The target is serine acetyltransferase from Eubacteriales.

Target sequence: MLEINMDHFRLFGNEKIAIRSFKDYRFLYMYCWRKIKAGSRMTLLYKVILKNLRRHYHIEIPYTVEIGEGFSMDHAYDITINSKAIIGKNVTMYKGSTIGCDAKGVPVLGDLVYVGLNATIVGGVRIGNNVLIAANSFVNFNVPSNSVVLGNPGQIHFKENSTKGYLLNIVR

Starting minibinder sequence: MDKLIQRYLKEYKEINKESKNGFYGGKDEAKSWQAWFDFDKRKLEKMKKSPTKSKELKRLISLMERDLETDKKFLEILKKREQ

The predicted pose of the binder on its target:
Amino acid sequence: MLEINMDHFRLFGNEKIAIRSFKDYRFLYMYCWRKIKAGSRMTLLYKVILKNLRRHYHIEIPYTVEIGEGFSMDHAYDITINSKAIIGKNVTMYKGSTIGCDAKGVPVLGDLVYVGLNATIVGGVRIGNNVLIAANSFVNFNVPSNSVVLGNPGQIHFKENSTKGYLLNIVR
Amino acid sequence: MDKLIQRYLKEYKEINKESKNGFYGGKDEAKSWQAWFDFDKRKLEKMKKSPTKSKELKRLISLMERDLETDKKFLEILKKREQ
Repeated sequence: MLEINMDHFRLFGNEKIAIRSFKDYRFLYMYCWRKIKAGSRMTLLYKVILKNLRRHYHIEIPYTVEIGEGFSMDHAYDITINSKAIIGKNVTMYKGSTIGCDAKGVPVLGDLVYVGLNATIVGGVRIGNNVLIAANSFVNFNVPSNSVVLGNPGQIHFKENSTKGYLLNIVR
Repeated sequence: MDKLIQRYLKEYKEINKESKNGFYGGKDEAKSWQAWFDFDKRKLEKMKKSPTKSKELKRLISLMERDLETDKKFLEILKKREQ
């Protein structure tokens, strides 16, 4: 599956999966997650692995989420994504970040989005492409492409290369 | 900052305030996305028609053209979900 190789590239800068790659639990998580979503014959084994990772690291990403290739987690701990979320390519979520629902729906994130430490995106909102959600920001509104969001409540600032230096090893 | 970009951001924020009260969010996700897509498309066309364009505006026009193509993909996904 090309998606797994792209996720590997985001973490390690190459697409060649080695046995040692599985020592990084961030890669192990996404590998199992994508195999389950694809309907692998080994689904039960992968679910056991993800259950253990959830217990240790509190990563909660349901298999119903649509996640584009090249997804990565930085300091992957206490990361939560609502089951109906849609997430584009080259997205990174940092420790403590949340993509949650509200009465209006569930977020849709574009490509090249960085969700910073303890940042919260909630509700039926559209997050554009090339968007940096800064640490501790709260977002319950739409964010245009090419932006930085700062603060709680979040404030939108236009910036053309907002995620430069934050998103590593971008997949084309 | 270019006046057209400032106006775009101001209107974007005003629509965000409206979305808390209905149409631009919630149960009708595809309609909401279509409305935001149409808003961005209208703003792009207005920017392209400006008789004088700053470097900043020219760069945003180029970025928005690419962004709308990406947004179209997500809109198609949402429309399929609601069928």

All structures and outcomes here were predicted by computation, and none was measured in the laboratory.

The first variant, with glutamine in place of Trp33 on the binder's second helix, was predicted to be severely damaging. The tryptophan had rested against the target's Val108 and Arg126, and without it no reliable binding arrangement emerged. A flexible polar side chain probably could not replace the broad aromatic surface. The starting design remained the incumbent.

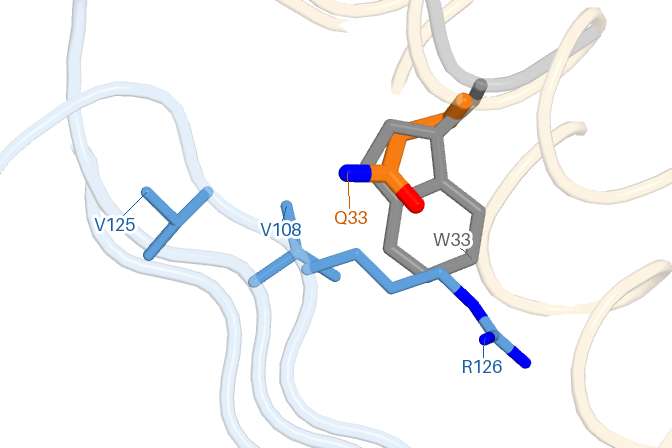
Glutamine in place of Trp33 near Val108 and Arg126, with the old side chain gray, the new one orange and target residues blue. Each close-up shows one of several predicted models, with close polar atoms joined by dashes; the text follows the consensus of the predictions, so the two can differ.

Glutamine in place of Glu29, on the same helix, was predicted to be advantageous. The glutamate had only grazed the target's Val106, whereas glutamine formed a hydrogen bond to that residue's backbone. An amide can donate a hydrogen bond and a carboxylate cannot, which may explain the gain. This variant became the incumbent.

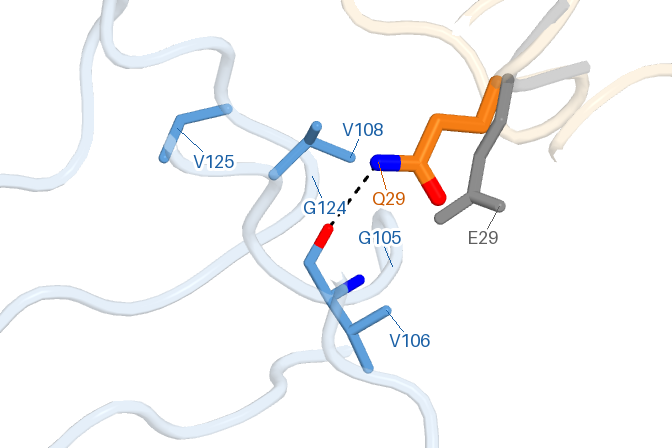
Glutamine in place of Glu29, with the target's Gly105, Val106 and Val108.

Methionine in place of Lys13, lysine in place of Arg59 and asparagine in place of Phe74 were together predicted to be damaging. Methionine lost the hydrogen bond to the target's Ile156 backbone, and lysine lost the salt bridge to its Glu160. Asparagine kept the target's Val108 but gave up Ile86, Gly88 and Gly110. The binder's Thr70 gained a hydrogen bond to the target's Asp111, yet the set was discarded, with no single substitution identifiable as the cause.

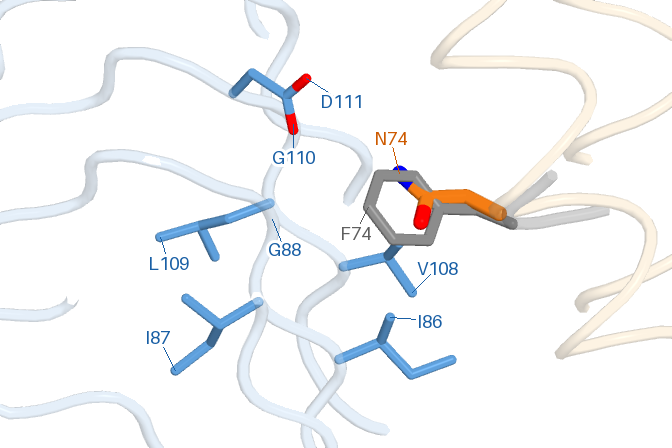
Asparagine in place of Phe74, with the target's Ile86, Gly88, Val108 and Gly110.

With tryptophan in place of Leu78, on the third helix, the predicted effect was damaging. Leucine had touched the target's Ile86 and Val108, while the larger ring traded Val108 for Val106. The binder's Tyr12 also lost its hydrogen bond to the target's Arg126, suggesting that the extra bulk disturbed the fit elsewhere. Leucine stayed.

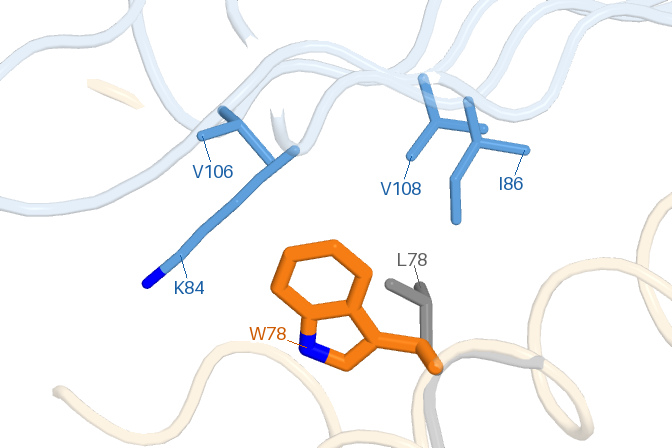
Tryptophan in place of Leu78, with the target's Ile86, Val106 and Val108.

Isoleucine in place of Leu78 was predicted to be tolerated. It gave up the target's Ile86 but held on to Val108, so an aliphatic side chain of leucine's size seemed sufficient. With nothing gained, the incumbent stood.

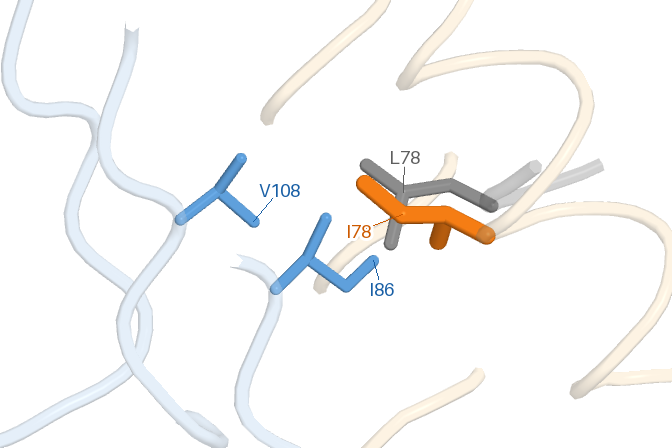
Isoleucine in place of Leu78, with the target's Ile86 and Val108.

Valine in place of Gln29 was predicted to be highly damaging. Its nonpolar side chain could not form the hydrogen bond to the target's Val106 backbone and merely brushed Val108. The binder shifted, and its Asn16, Phe74 and Ile77 all lost contacts. Glutamine, apparently an anchor, was retained.

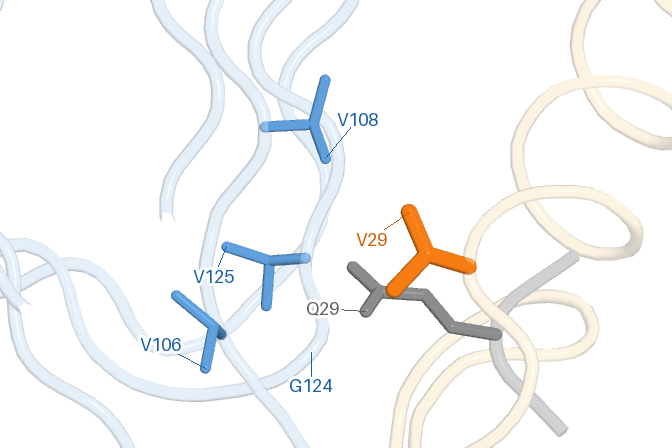
Valine in place of Gln29, with the target's Val106 and Val108.

For serine in place of Asn16, on the first helix, the prediction was severely damaging. Asparagine had lain against the target's Phe141 and Asn142 and hydrogen-bonded to the Asn142 backbone. Serine, though also polar, scarcely reached either and was probably too short. Asparagine was kept.

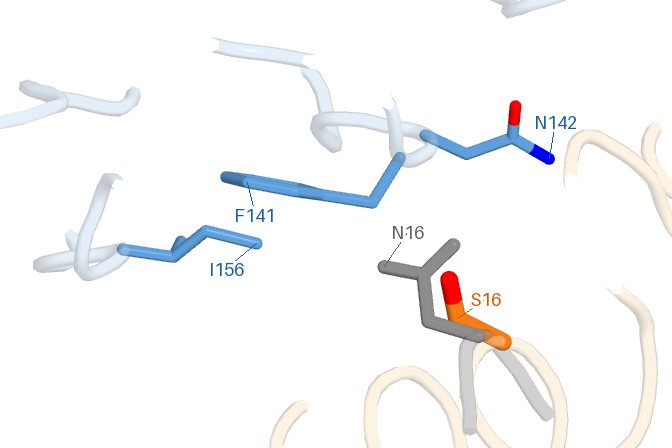
Serine in place of Asn16, with the target's Phe141 and Asn142.

Asparagine in place of Asp67, on the third helix, was predicted to be damaging and was dropped. Both side chains lay against the target's Asn129 and hydrogen-bonded to it and to Ser145, so the contacts did not explain the difference.

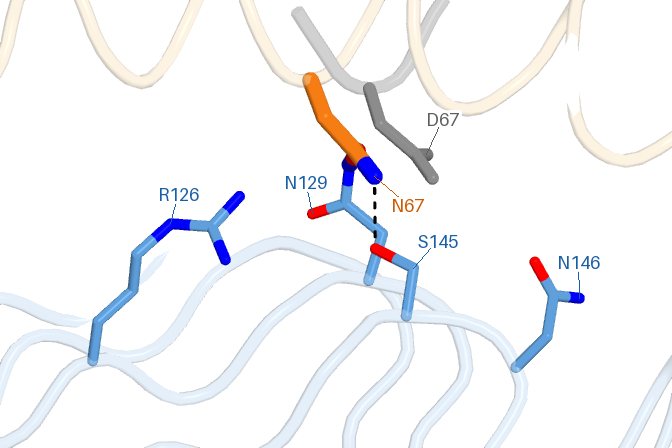
Asparagine in place of Asp67, with the target's Asn129 and Ser145.

Arginine in place of Lys20, on the first helix, was predicted to be tolerated. This position hydrogen-bonded to the target's Lys104 through its own backbone, and exchanging one long, positive side chain for another left that bond intact. The incumbent was unchanged.

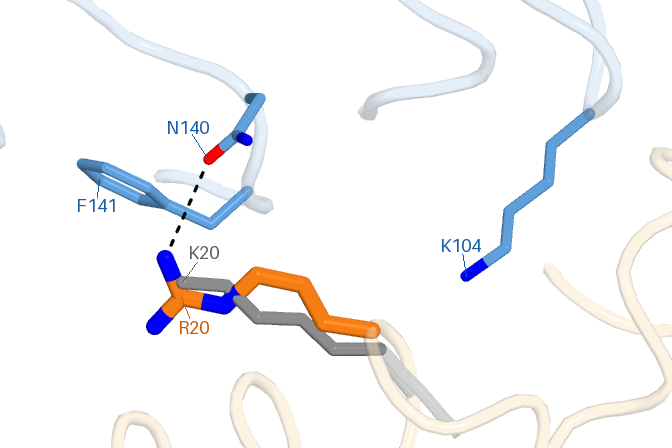
Arginine in place of Lys20, with the target's Lys104, Asn140 and Phe141.

A variant with glutamate in place of Asp71 was predicted to be damaging. The salt bridge to the target's Arg126 survived, and the longer side chain also pressed against that arginine. However, the binder's Asp67 lost its packing against the target's Asn129, and Ile77 lost its contact with the target's Ile86. The extra methylene may have nudged the third helix, and aspartate stayed.

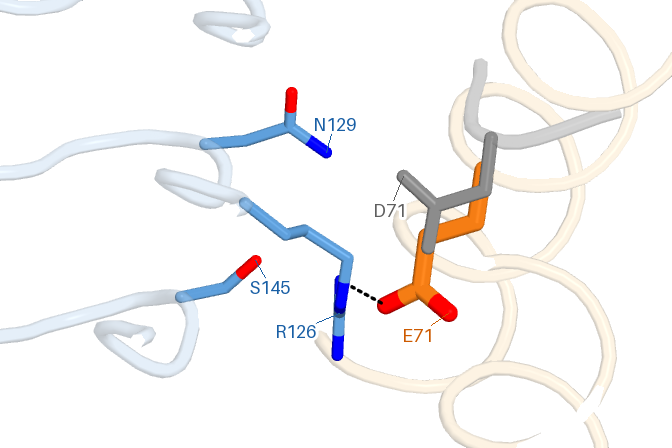
Glutamate in place of Asp71, with the target's Arg126 and Asn129.

Phenylalanine in place of Trp33, serine in place of Leu63 and histidine in place of Phe74 were jointly predicted to be strongly advantageous. Phenylalanine preserved the contacts with the target's Val108 and Arg126. Serine hydrogen-bonded to the target's Asn146, which leucine had hardly touched. Histidine kept the target's Ile86 and Val108 while releasing Gly88 and Gly110.

Elsewhere, the binder's Thr70 gained a hydrogen bond to the target's Asp111, although its Asn16, Arg59 and Leu60 lost some packing and its Glu56 approached the target's like-charged Glu160. The benefit could not be assigned to any one substitution, and all three entered the new incumbent.

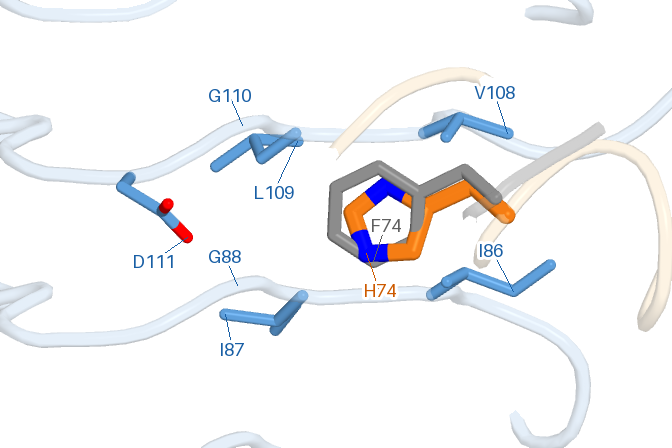
Histidine in place of Phe74, with the target's Ile86, Gly88, Val108 and Gly110.

Alanine in place of Asp67 was predicted to be advantageous. It surrendered the hydrogen bonds to the target's Asn129 and Ser145 but still touched Asn129. Meanwhile, the binder's Tyr8, Glu56 and Arg59 gained contacts with the target's Pro144, Phe158 and Glu160, respectively. Since asparagine had kept those bonds and fared poorly, a small side chain that let the helices settle may have mattered more than hydrogen bonding. Alanine was carried forward.

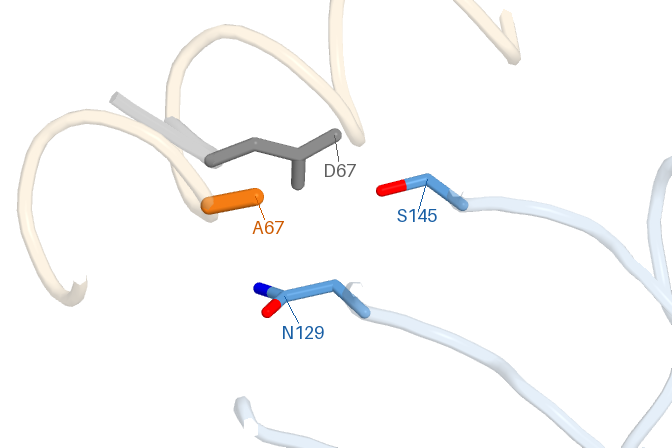
Alanine in place of Asp67, with the target's Asn129 and Ser145.

Phenylalanine in place of Tyr12, on the first helix, was predicted to be tolerated. Removing the hydroxyl cost a hydrogen bond to the target's Val143 backbone, but the ring still covered Asn142, Val143 and Pro144 and was probably the main contributor. The incumbent kept tyrosine.

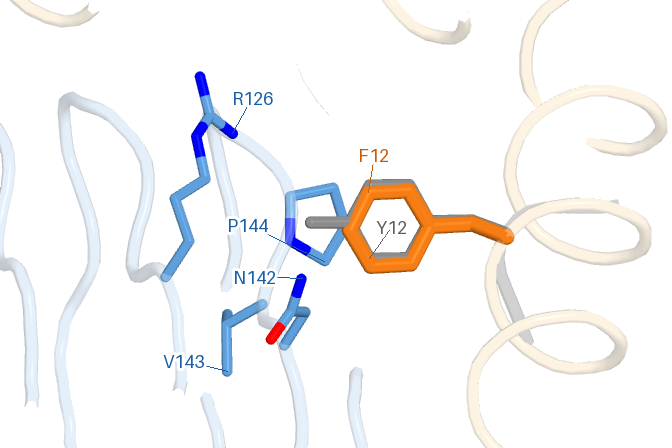
Phenylalanine in place of Tyr12, with the target's Asn142, Val143 and Pro144.

Tyrosine in place of Phe33 was predicted to be tolerated as well. Both rings met the target's Val108 and Arg126, and the hydroxyl added no new contact. Phenylalanine remained.

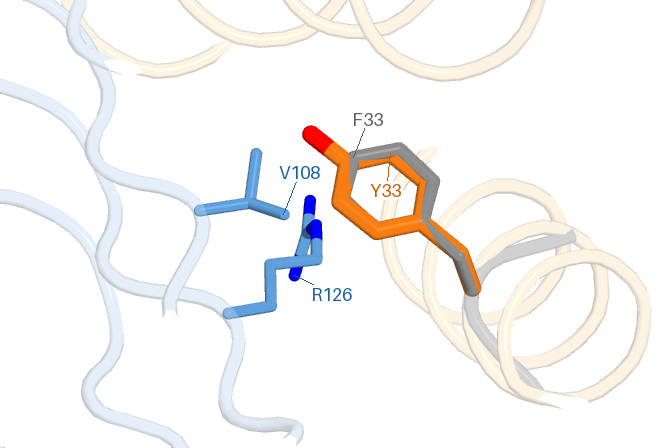
Tyrosine in place of Phe33, with the target's Val108 and Arg126.

The combination of arginine in place of Asn16, lysine in place of Leu60 and valine in place of Leu68 was predicted to be severely damaging. Arginine lost the hydrogen bond to the target's Asn142 backbone and only skimmed Ile156. Lysine exchanged packing against the target's Ser145, Asn146 and Phe158 for a salt bridge to Glu160, while valine lost leucine's faint contact with Arg126. The binder moved, and its first helix shed several contacts. The individual effects could not be separated, and the incumbent stood.

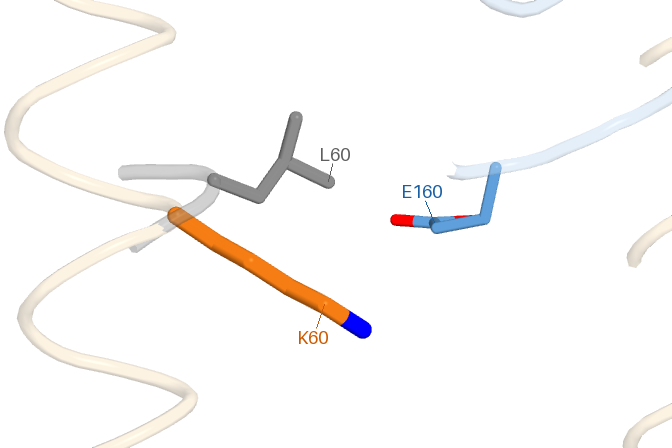
Lysine in place of Leu60 near the target's Glu160, with the old binder laid onto the new pose.

Histidine in place of Thr70, tyrosine in place of Asp71 and tryptophan in place of Arg81, all on the third helix, were together predicted to be highly damaging. Threonine had hydrogen-bonded to the target's Asp111, and aspartate had paired with its Arg126. Arginine had bonded to the target's Lys84 backbone and leaned on Ile86. With rings replacing these polar side chains, no dependable complex was predicted, so blame could not be apportioned. None was kept.

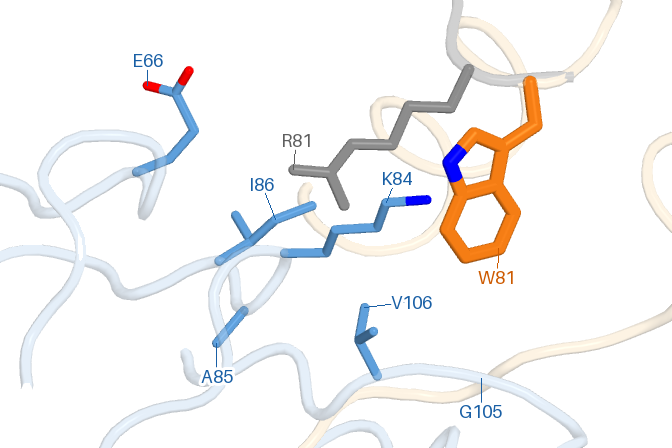
Tryptophan in place of Arg81 near the target's Lys84 and Ile86, with the variant laid onto the earlier design's pose.

The best design overall was the incumbent carrying Gln29, Phe33, Ser63, Ala67 and His74. It was predicted to be strongly advantageous relative to the start, with a confidently modelled interface.

Final sequence: MDKLIQRYLKEYKEINKESKNGFYGGKDQAKSFQAWFDFDKRKLEKMKKSPTKSKELKRLISSMERALETDKKHLEILKKREQ

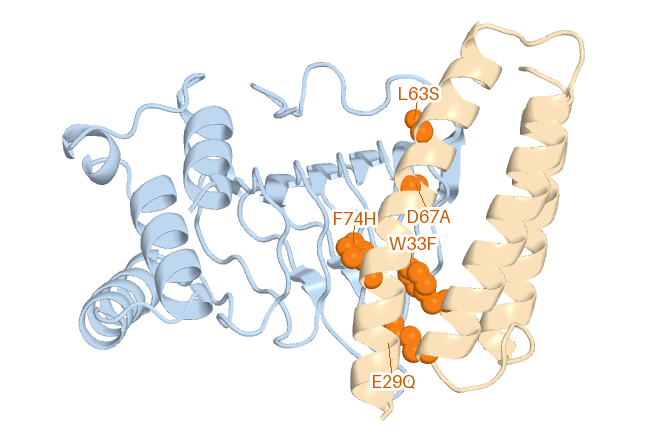
The final complex, with the target pale blue, the binder pale orange and the side chains that differ from the start as orange spheres.

Against this target, the predictions favored aromatic rings at binder position 33, facing the target's Val108 and Arg126, and at position 12, over its Asn142 to Pro144. They favored amides that reached the target's backbone, with Gln29 bonding to Val106 and Asn16 to Asn142. On the third helix, they preferred aspartate at 71 for the target's Arg126, alanine at 67 beside its Asn129, and leucine or isoleucine at 78 against its Val108. Serine at 63 and histidine at 74 were supported only as part of a combination.

The substitutions to avoid, by the same predictions, were glutamine at 33, valine or glutamate at 29, serine at 16, asparagine at 67, glutamate at 71 and tryptophan at 78. Side chains sized to fit their sites generally fared better than bulkier ones, and a hydrogen bond or salt bridge alone did not ensure a better predicted interface.